The target was the IIA subunit of a PTS sugar transporter from Listeria. The site lay mostly along its C-terminal stretch, where hydrophobic side chains sat among charged residues and accessible backbone groups.

Target sequence: MRDLLIVTHGKFGEELIKSAAMIIGENESIHAISLMPEEGPTDLQQKIEQLIDQKPTLKDAIVMADLLGGTPCNVLLRMMDDHPNWAVYSGVNLPMILSFVNQQFLESEEDRIMADGKEGIVDIRVLKTSLLMDEDE

The starting binder was a nanobody of 119 residues: QVQLVESGGGLVQAGGTLKLSCAASGSISRMQVMAWYRQAPGKQRELVASIFIAGYKNYADSVKGRFTISKDNAENTLYLRMNSLKPEDTAVYYCKAIRQIDGKLIDYWGQGTQVTVSS

Residues are numbered sequentially along each chain, not by an antibody scheme. Nothing was measured in the lab: both the structures and the outcomes came from computer prediction. Each step made two substitutions in the baseline, the best design up to that point.

The first step was Lys57Ala + Leu105Phe. Lys57 in CDR2 had no consistent contact, while Leu105 in CDR3 rested against the target's Val126 and Leu127. By the model, the variant was less likely to bind, and it was set aside. It could not be placed reliably on the target. A rigid aromatic ring may have suited that surface less well than leucine, though the loss of Lys57 could also have mattered.

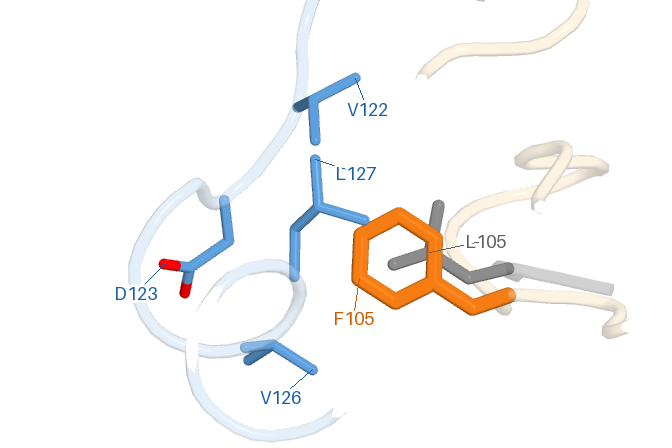
Leu105Phe beside the target's Val122, Asp123, Val126 and Leu127, with the old side chain gray, the new one orange and target residues blue. In every panel, a dashed line is a polar contact in that particular model; the discussion ignores those that don't recur across predictions.

Next came Phe52Ser + Arg99Tyr. Phe52 in CDR2 grazed the target's Leu127 and Leu131, and Arg99 in CDR3 formed a salt bridge with Glu119 while lying near the like-charged Arg112. This design was expected to be a much weaker binder and was dropped. No dependable complex emerged. Tyrosine cannot form that salt bridge and serine offers little hydrophobic surface, so either could have been responsible.

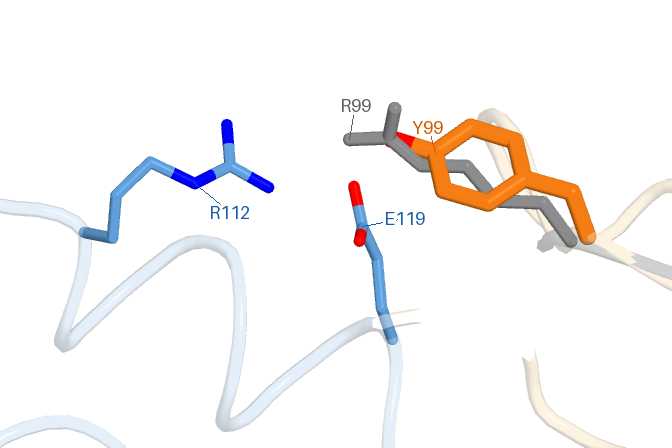
Arg99Tyr with the target's Arg112 and Glu119.

Lys96Thr + Gln100Asn changed two CDR3 residues that hydrogen-bonded to the target's backbone: Lys96 at Ser130, and Gln100 at Glu119 and Ile121. Gln100 also leaned on Val122. The model found the variant about as likely to bind, so the baseline stayed. Asn100 kept all of glutamine's contacts, but Thr96 made no regular contact, and the binder's Arg30 lost its salt bridge to Asp116. Those two lost interactions were apparently dispensable, unless the asparagine made up for them.

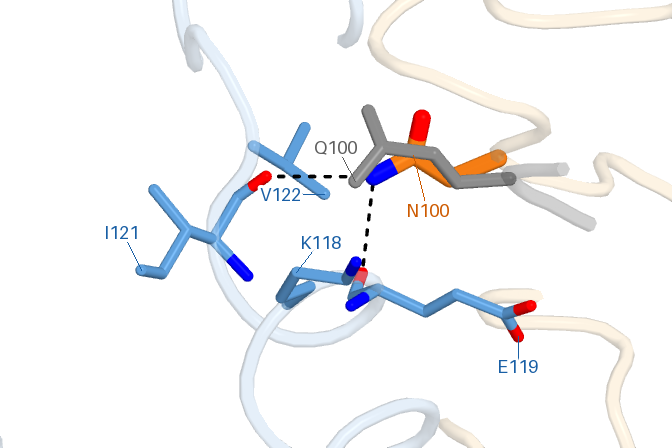
Gln100Asn with the target's Lys118, Glu119, Ile121 and Val122.

In Gln32Glu + Ala54Gly, the CDR1 glutamine had been bonded to the backbone of the target's Glu119 and lying against Val122, whereas Ala54 in CDR2 had no lasting partner. A weaker binder was predicted, and the pair was not kept. Its position on the target was uncertain. Glutamate lacks the amide's hydrogen-bond donor and would bring negative charge toward Glu119, a plausible cost, although glycine may also have loosened CDR2.

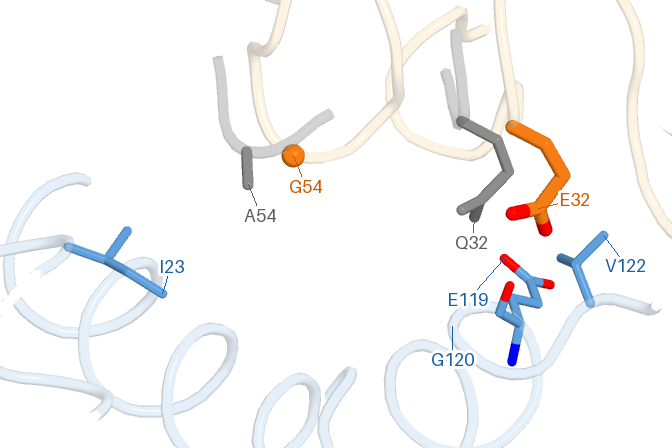
Gln32Glu + Ala54Gly with the target's Ile23, Glu119, Gly120 and Val122.

Arg30Val + Asp102Gly followed. Arg30 in CDR1 paired with the target's Asp116 but also pressed against Arg112, another positive residue. Asp102 in CDR3 had no regular contact. The result was more likely to bind, by the model, and became the baseline. Val30 still lay against Arg112, and Gly102 stayed clear of the target. Relieving the repulsion may have outweighed losing the salt bridge, or removing an aspartate may have helped near this acidic site.

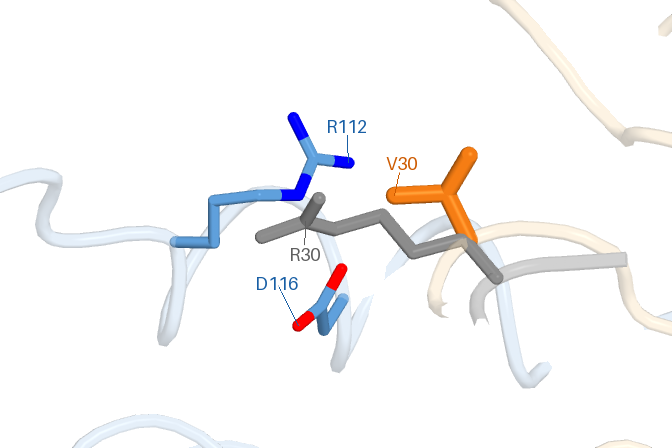
Arg30Val with the target's Arg112 and Asp116.

The next step was Ile53Lys + Asp107Asn. Ile53 in CDR2 had no stable contact, and Asp107 in CDR3 hydrogen-bonded to the target's Ser130. This variant was expected to be a stronger binder, and both substitutions were carried forward. Lys53 formed a salt bridge with Asp116, the partner Arg30 had left, without a close approach to Arg112. Asn107 kept the Ser130 bond while shedding a negative charge near the target's acidic tail. Both changes plausibly improved the charge match.

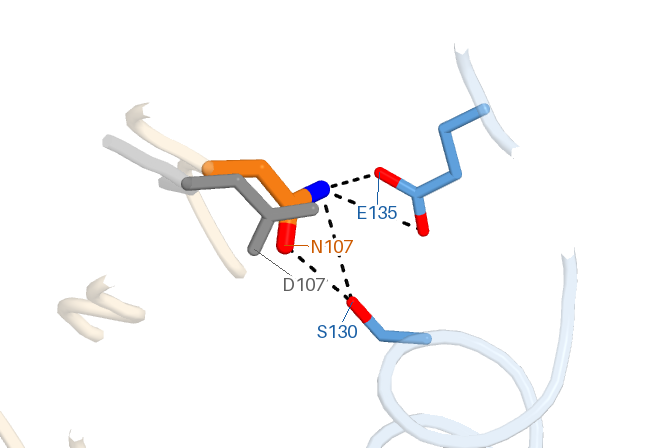
Asp107Asn with the target's Ser130 and Glu135.

Tyr56Phe + Gln100Asn altered a CDR2 tyrosine that only brushed the target's Ile23, along with the glutamine bonded to the Glu119 and Ile121 backbone. The model rated binding more likely, making this the new baseline. Phe56 settled against Ile23, and Asn100 kept both bonds and the Val122 contact while fitting closer to Glu119. On the binder, Leu105 now reached Val122 and Gln32 no longer did. A ring without a hydroxyl probably suited the isoleucine better, but the asparagine's earlier pairing with Lys96Thr left its own share unresolved.

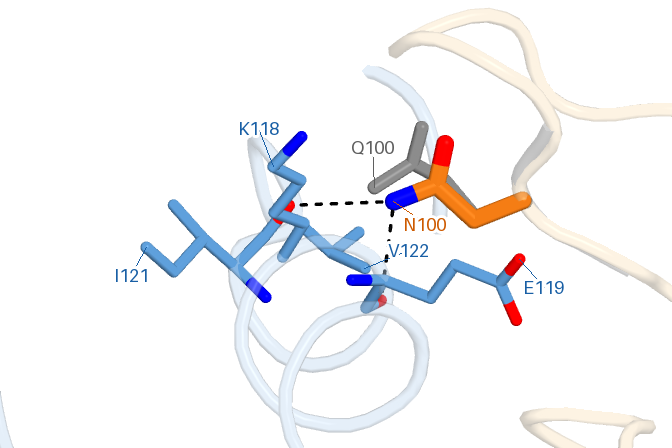
Gln100Asn with the target's Lys118, Glu119, Ile121 and Val122.

Phe56Leu + Asn107His then replaced the ring against the target's Ile23 and the amide bonded to Ser130. The design came out less likely to bind in the model and was discarded. His107 kept the hydrogen bond and lay closer against Ser130, but Leu56 lost hold of Ile23 and the binder's Leu105 slipped off Val122. Leucine was perhaps too short to do the ring's job, and histidine's bulk may have shifted CDR3.

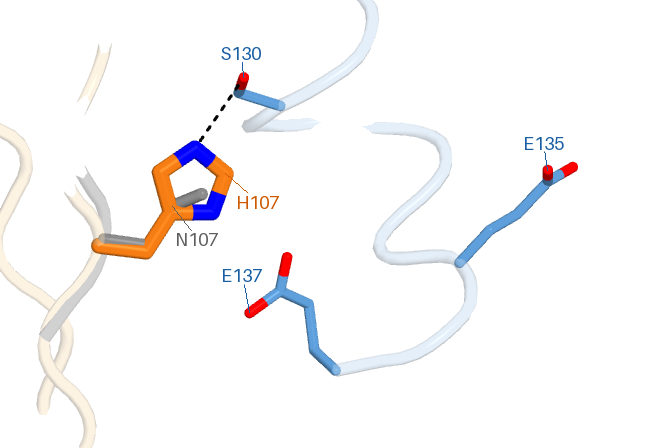
Asn107His with the target's Ser130, Glu135 and Glu137.

With Lys53His + Asn100Leu, the residues changed were the partner of the target's Asp116 and the amide bonded to the Glu119 and Ile121 backbone. The prediction was for a much weaker binder, and the baseline stood. His53 made no consistent contact, and Leu100 merely rested against Glu119. Histidine is shorter than lysine and mostly uncharged, while leucine's side chain cannot hydrogen-bond, so the likely cause was the loss of two polar anchors together.

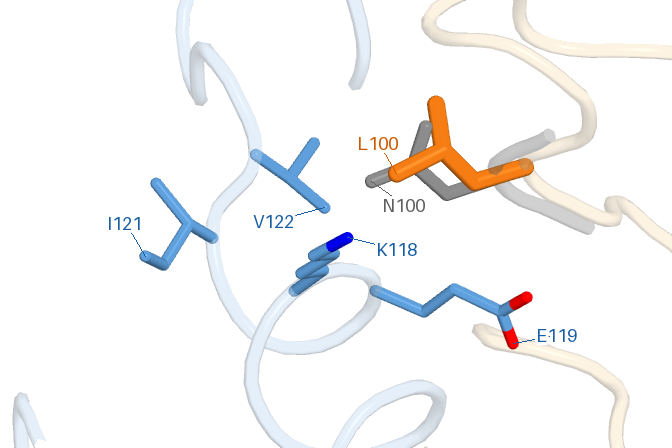
Asn100Leu with the target's Lys118, Glu119, Ile121 and Val122.

Lys96Arg + Leu105Ala involved the lysine bonded to the target's Ser130 backbone and the leucine covering Val122, Val126 and Leu127. By the model, binding became less likely, and neither was retained. Arg96 added bonds to Ser130 and the Glu135 backbone, and the binder's Trp109 met Asp134. However, Ala105 only skimmed Glu137, Asn107 lost its bond to Ser130, and Asn100 lay less closely against Glu119. The new polar contacts seemingly could not pay for uncovering the hydrophobic patch.

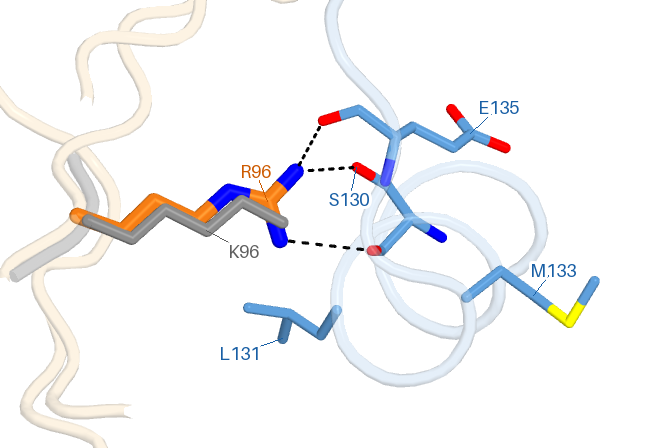
Lys96Arg with the target's Ser130, Leu131, Met133 and Glu135.

Then came Phe56Asn + Ile98Gly. Phe56 lay against the target's Ile23, and Ile98 in CDR3 against Leu127 and Leu131. The variant was far less likely to bind, according to the model, and was rejected. The nanobody sat in a different orientation, with Asn56 just grazing Ile23 and Gly98 lightly touching the target's own Phe105. Removing two hydrophobic side chains, and making CDR3 more flexible, probably left too little to hold the earlier arrangement.

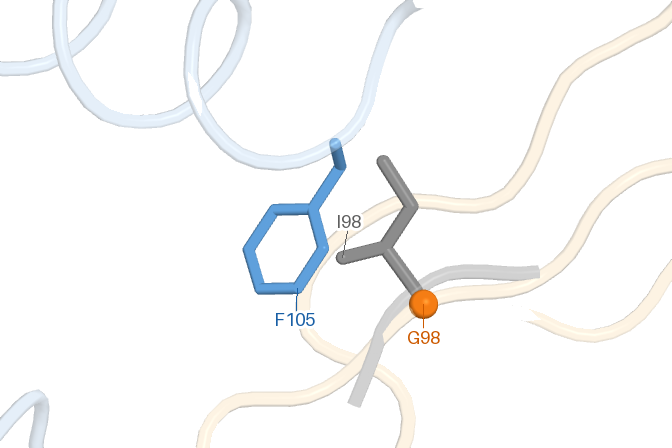
Ile98Gly with the target's Phe105, the old binder overlaid on the new pose.

Val33Ala + Leu105Phe changed the CDR1 valine touching the target's Leu131 and the leucine spanning Val122, Val126 and Leu127. A much weaker binder was expected, so the baseline was unchanged. The model could not settle on a placement. Alanine would cover less of Leu131, and phenylalanine had now appeared in two setbacks, though each time with another substitution.

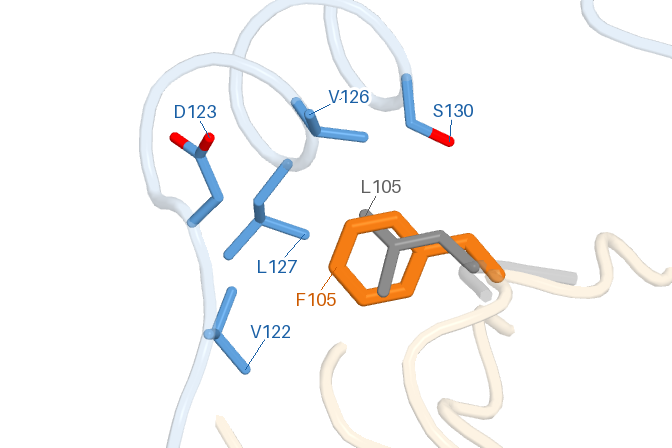
Leu105Phe with the target's Val122, Asp123, Val126, Leu127 and Ser130.

In Phe52Ile + Ile98Val, the phenylalanine had only a glancing contact with the target's Leu127, while the isoleucine lay against both Leu127 and Leu131. The model judged this design much less likely to bind, and it was left behind. No trustworthy complex was obtained. Valine is just one carbon shorter, so either that fit was exacting or Phe52 supported the neighboring loops in a way its target contacts did not reveal.

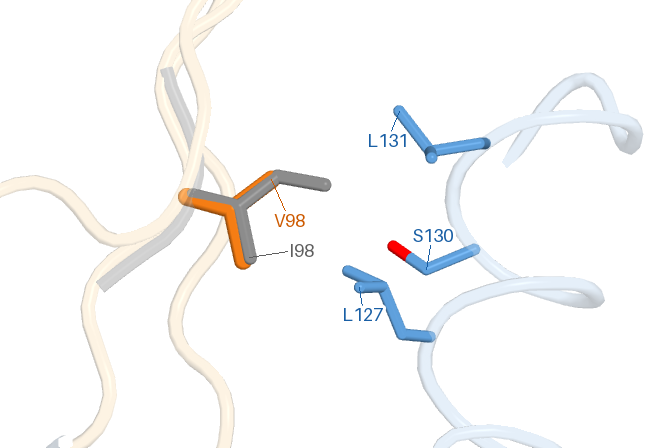
Ile98Val overlaid on the earlier design's pose, with the target's Leu127, Ser130 and Leu131.

Gln32Leu + Leu105Ser exchanged the glutamine bonded to the target's Glu119 backbone and the leucine over Val122, Val126 and Leu127. This was predicted to be a far weaker binder and was not adopted. Leu32 gave up the bond and touched Val122 and Leu127, while Ser105 only brushed Val126 and Ser130. The binder's Tyr37 and Trp109 gained contacts with Leu131 and Asp134 respectively, but Asn100 eased away from Glu119. Hydrophobic contact added elsewhere apparently did not replace the original leucine and amide.

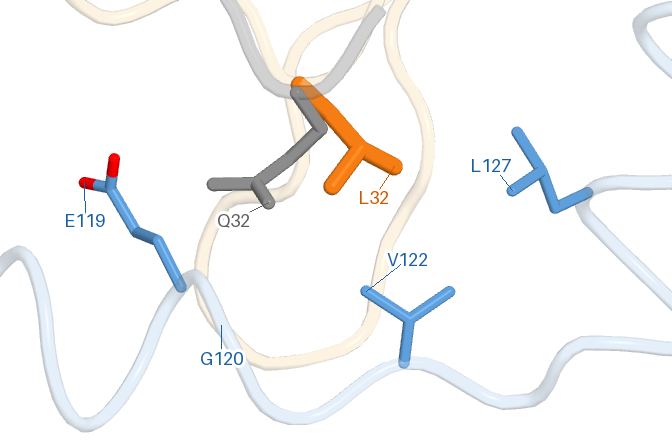
Gln32Leu with the target's Glu119, Gly120, Val122 and Leu127.

Val33Leu + Lys53Arg enlarged the residue touching the target's Leu131 and the one paired with Asp116. The variant was less likely to bind, by the model, and was passed over. Both contacts survived, but Arg53 came near the target's Arg112 and the binder's Ile98 lost Leu131. The larger leucine may have crowded Ile98, and arginine may have brought back the repulsion seen earlier with Arg30.

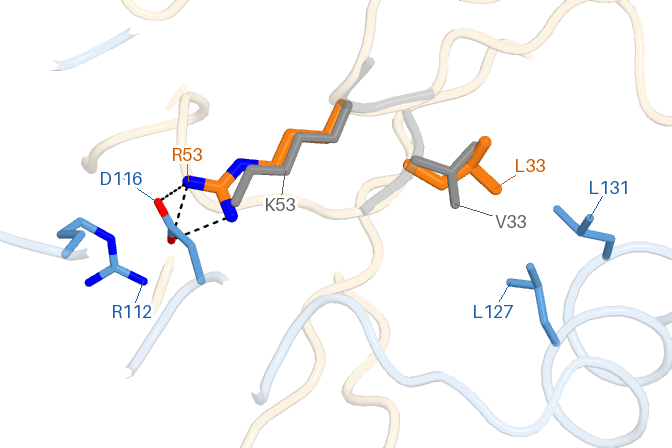
Val33Leu + Lys53Arg with the target's Arg112, Asp116, Leu127 and Leu131.

Arg99Gln + Leu105Phe replaced the salt-bridge partner of the target's Glu119 and the leucine on Val122, Val126 and Leu127. The expected result was a much weaker binder, and the baseline held. Phe105 touched the same three residues, but Gln99 made no regular contact. Asn100 lost Val122 and its Ile121 bond, Asn107 lost Ser130, Ile98 moved against Ser130, and Lys53 drew near Arg112. The missing salt bridge, the bulkier ring or both probably pulled CDR3 out of register.

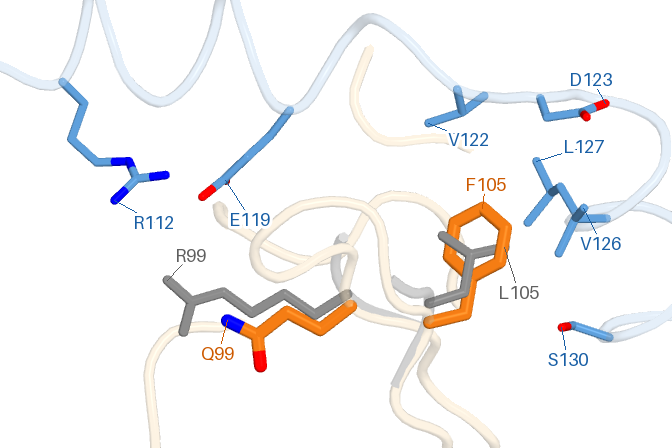
Arg99Gln + Leu105Phe with the target's Arg112, Glu119, Val122, Asp123, Val126, Leu127 and Ser130.

The best design overall carried Arg30Val + Ile53Lys + Tyr56Phe + Gln100Asn + Asp102Gly + Asp107Asn. Its interface was modelled with confidence, and it was expected to be a far stronger binder than the starting nanobody.

Final sequence: QVQLVESGGGLVQAGGTLKLSCAASGSISVMQVMAWYRQAPGKQRELVASIFKAGFKNYADSVKGRFTISKDNAENTLYLRMNSLKPEDTAVYYCKAIRNIGGKLINYWGQGTQVTVSS

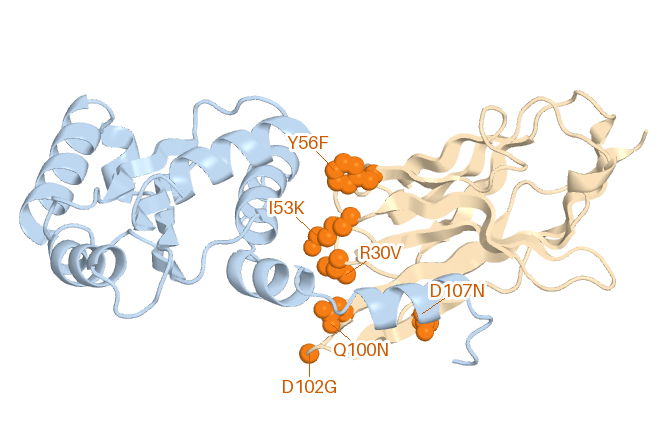
The whole final complex, with the target pale blue, the binder pale orange and side chains that differ from the start as orange spheres.

Because substitutions came in pairs, each positional preference is an inference. The predictions favored closely sized aliphatic side chains over the target's Val122, Val126, Leu127 and Leu131, supplied by the binder's Val33, Ile98 and Leu105. They also favored keeping Phe52 and setting Phe56 against the target's Ile23.

Around that hydrophobic core, the preferred binder offered amides at positions 32 and 100 to the backbone of the target's Glu119 and Ile121, and a neutral Asn107 to Ser130. Lys53 and Arg99 answered Asp116 and Glu119, while uncharged Val30 lay beside Arg112. The binder's Lys96 bond seemed less critical, and its framework residues Tyr37 and Arg45, which met Leu131 and the acidic tail, were never varied.

The predictions argued against shrinking or enlarging the core side chains, removing the salt bridges at 53 and 99, replacing the backbone-bonding amides with leucine, bringing negative charge toward the target's Glu119, or crowding more positive charge against its Arg112.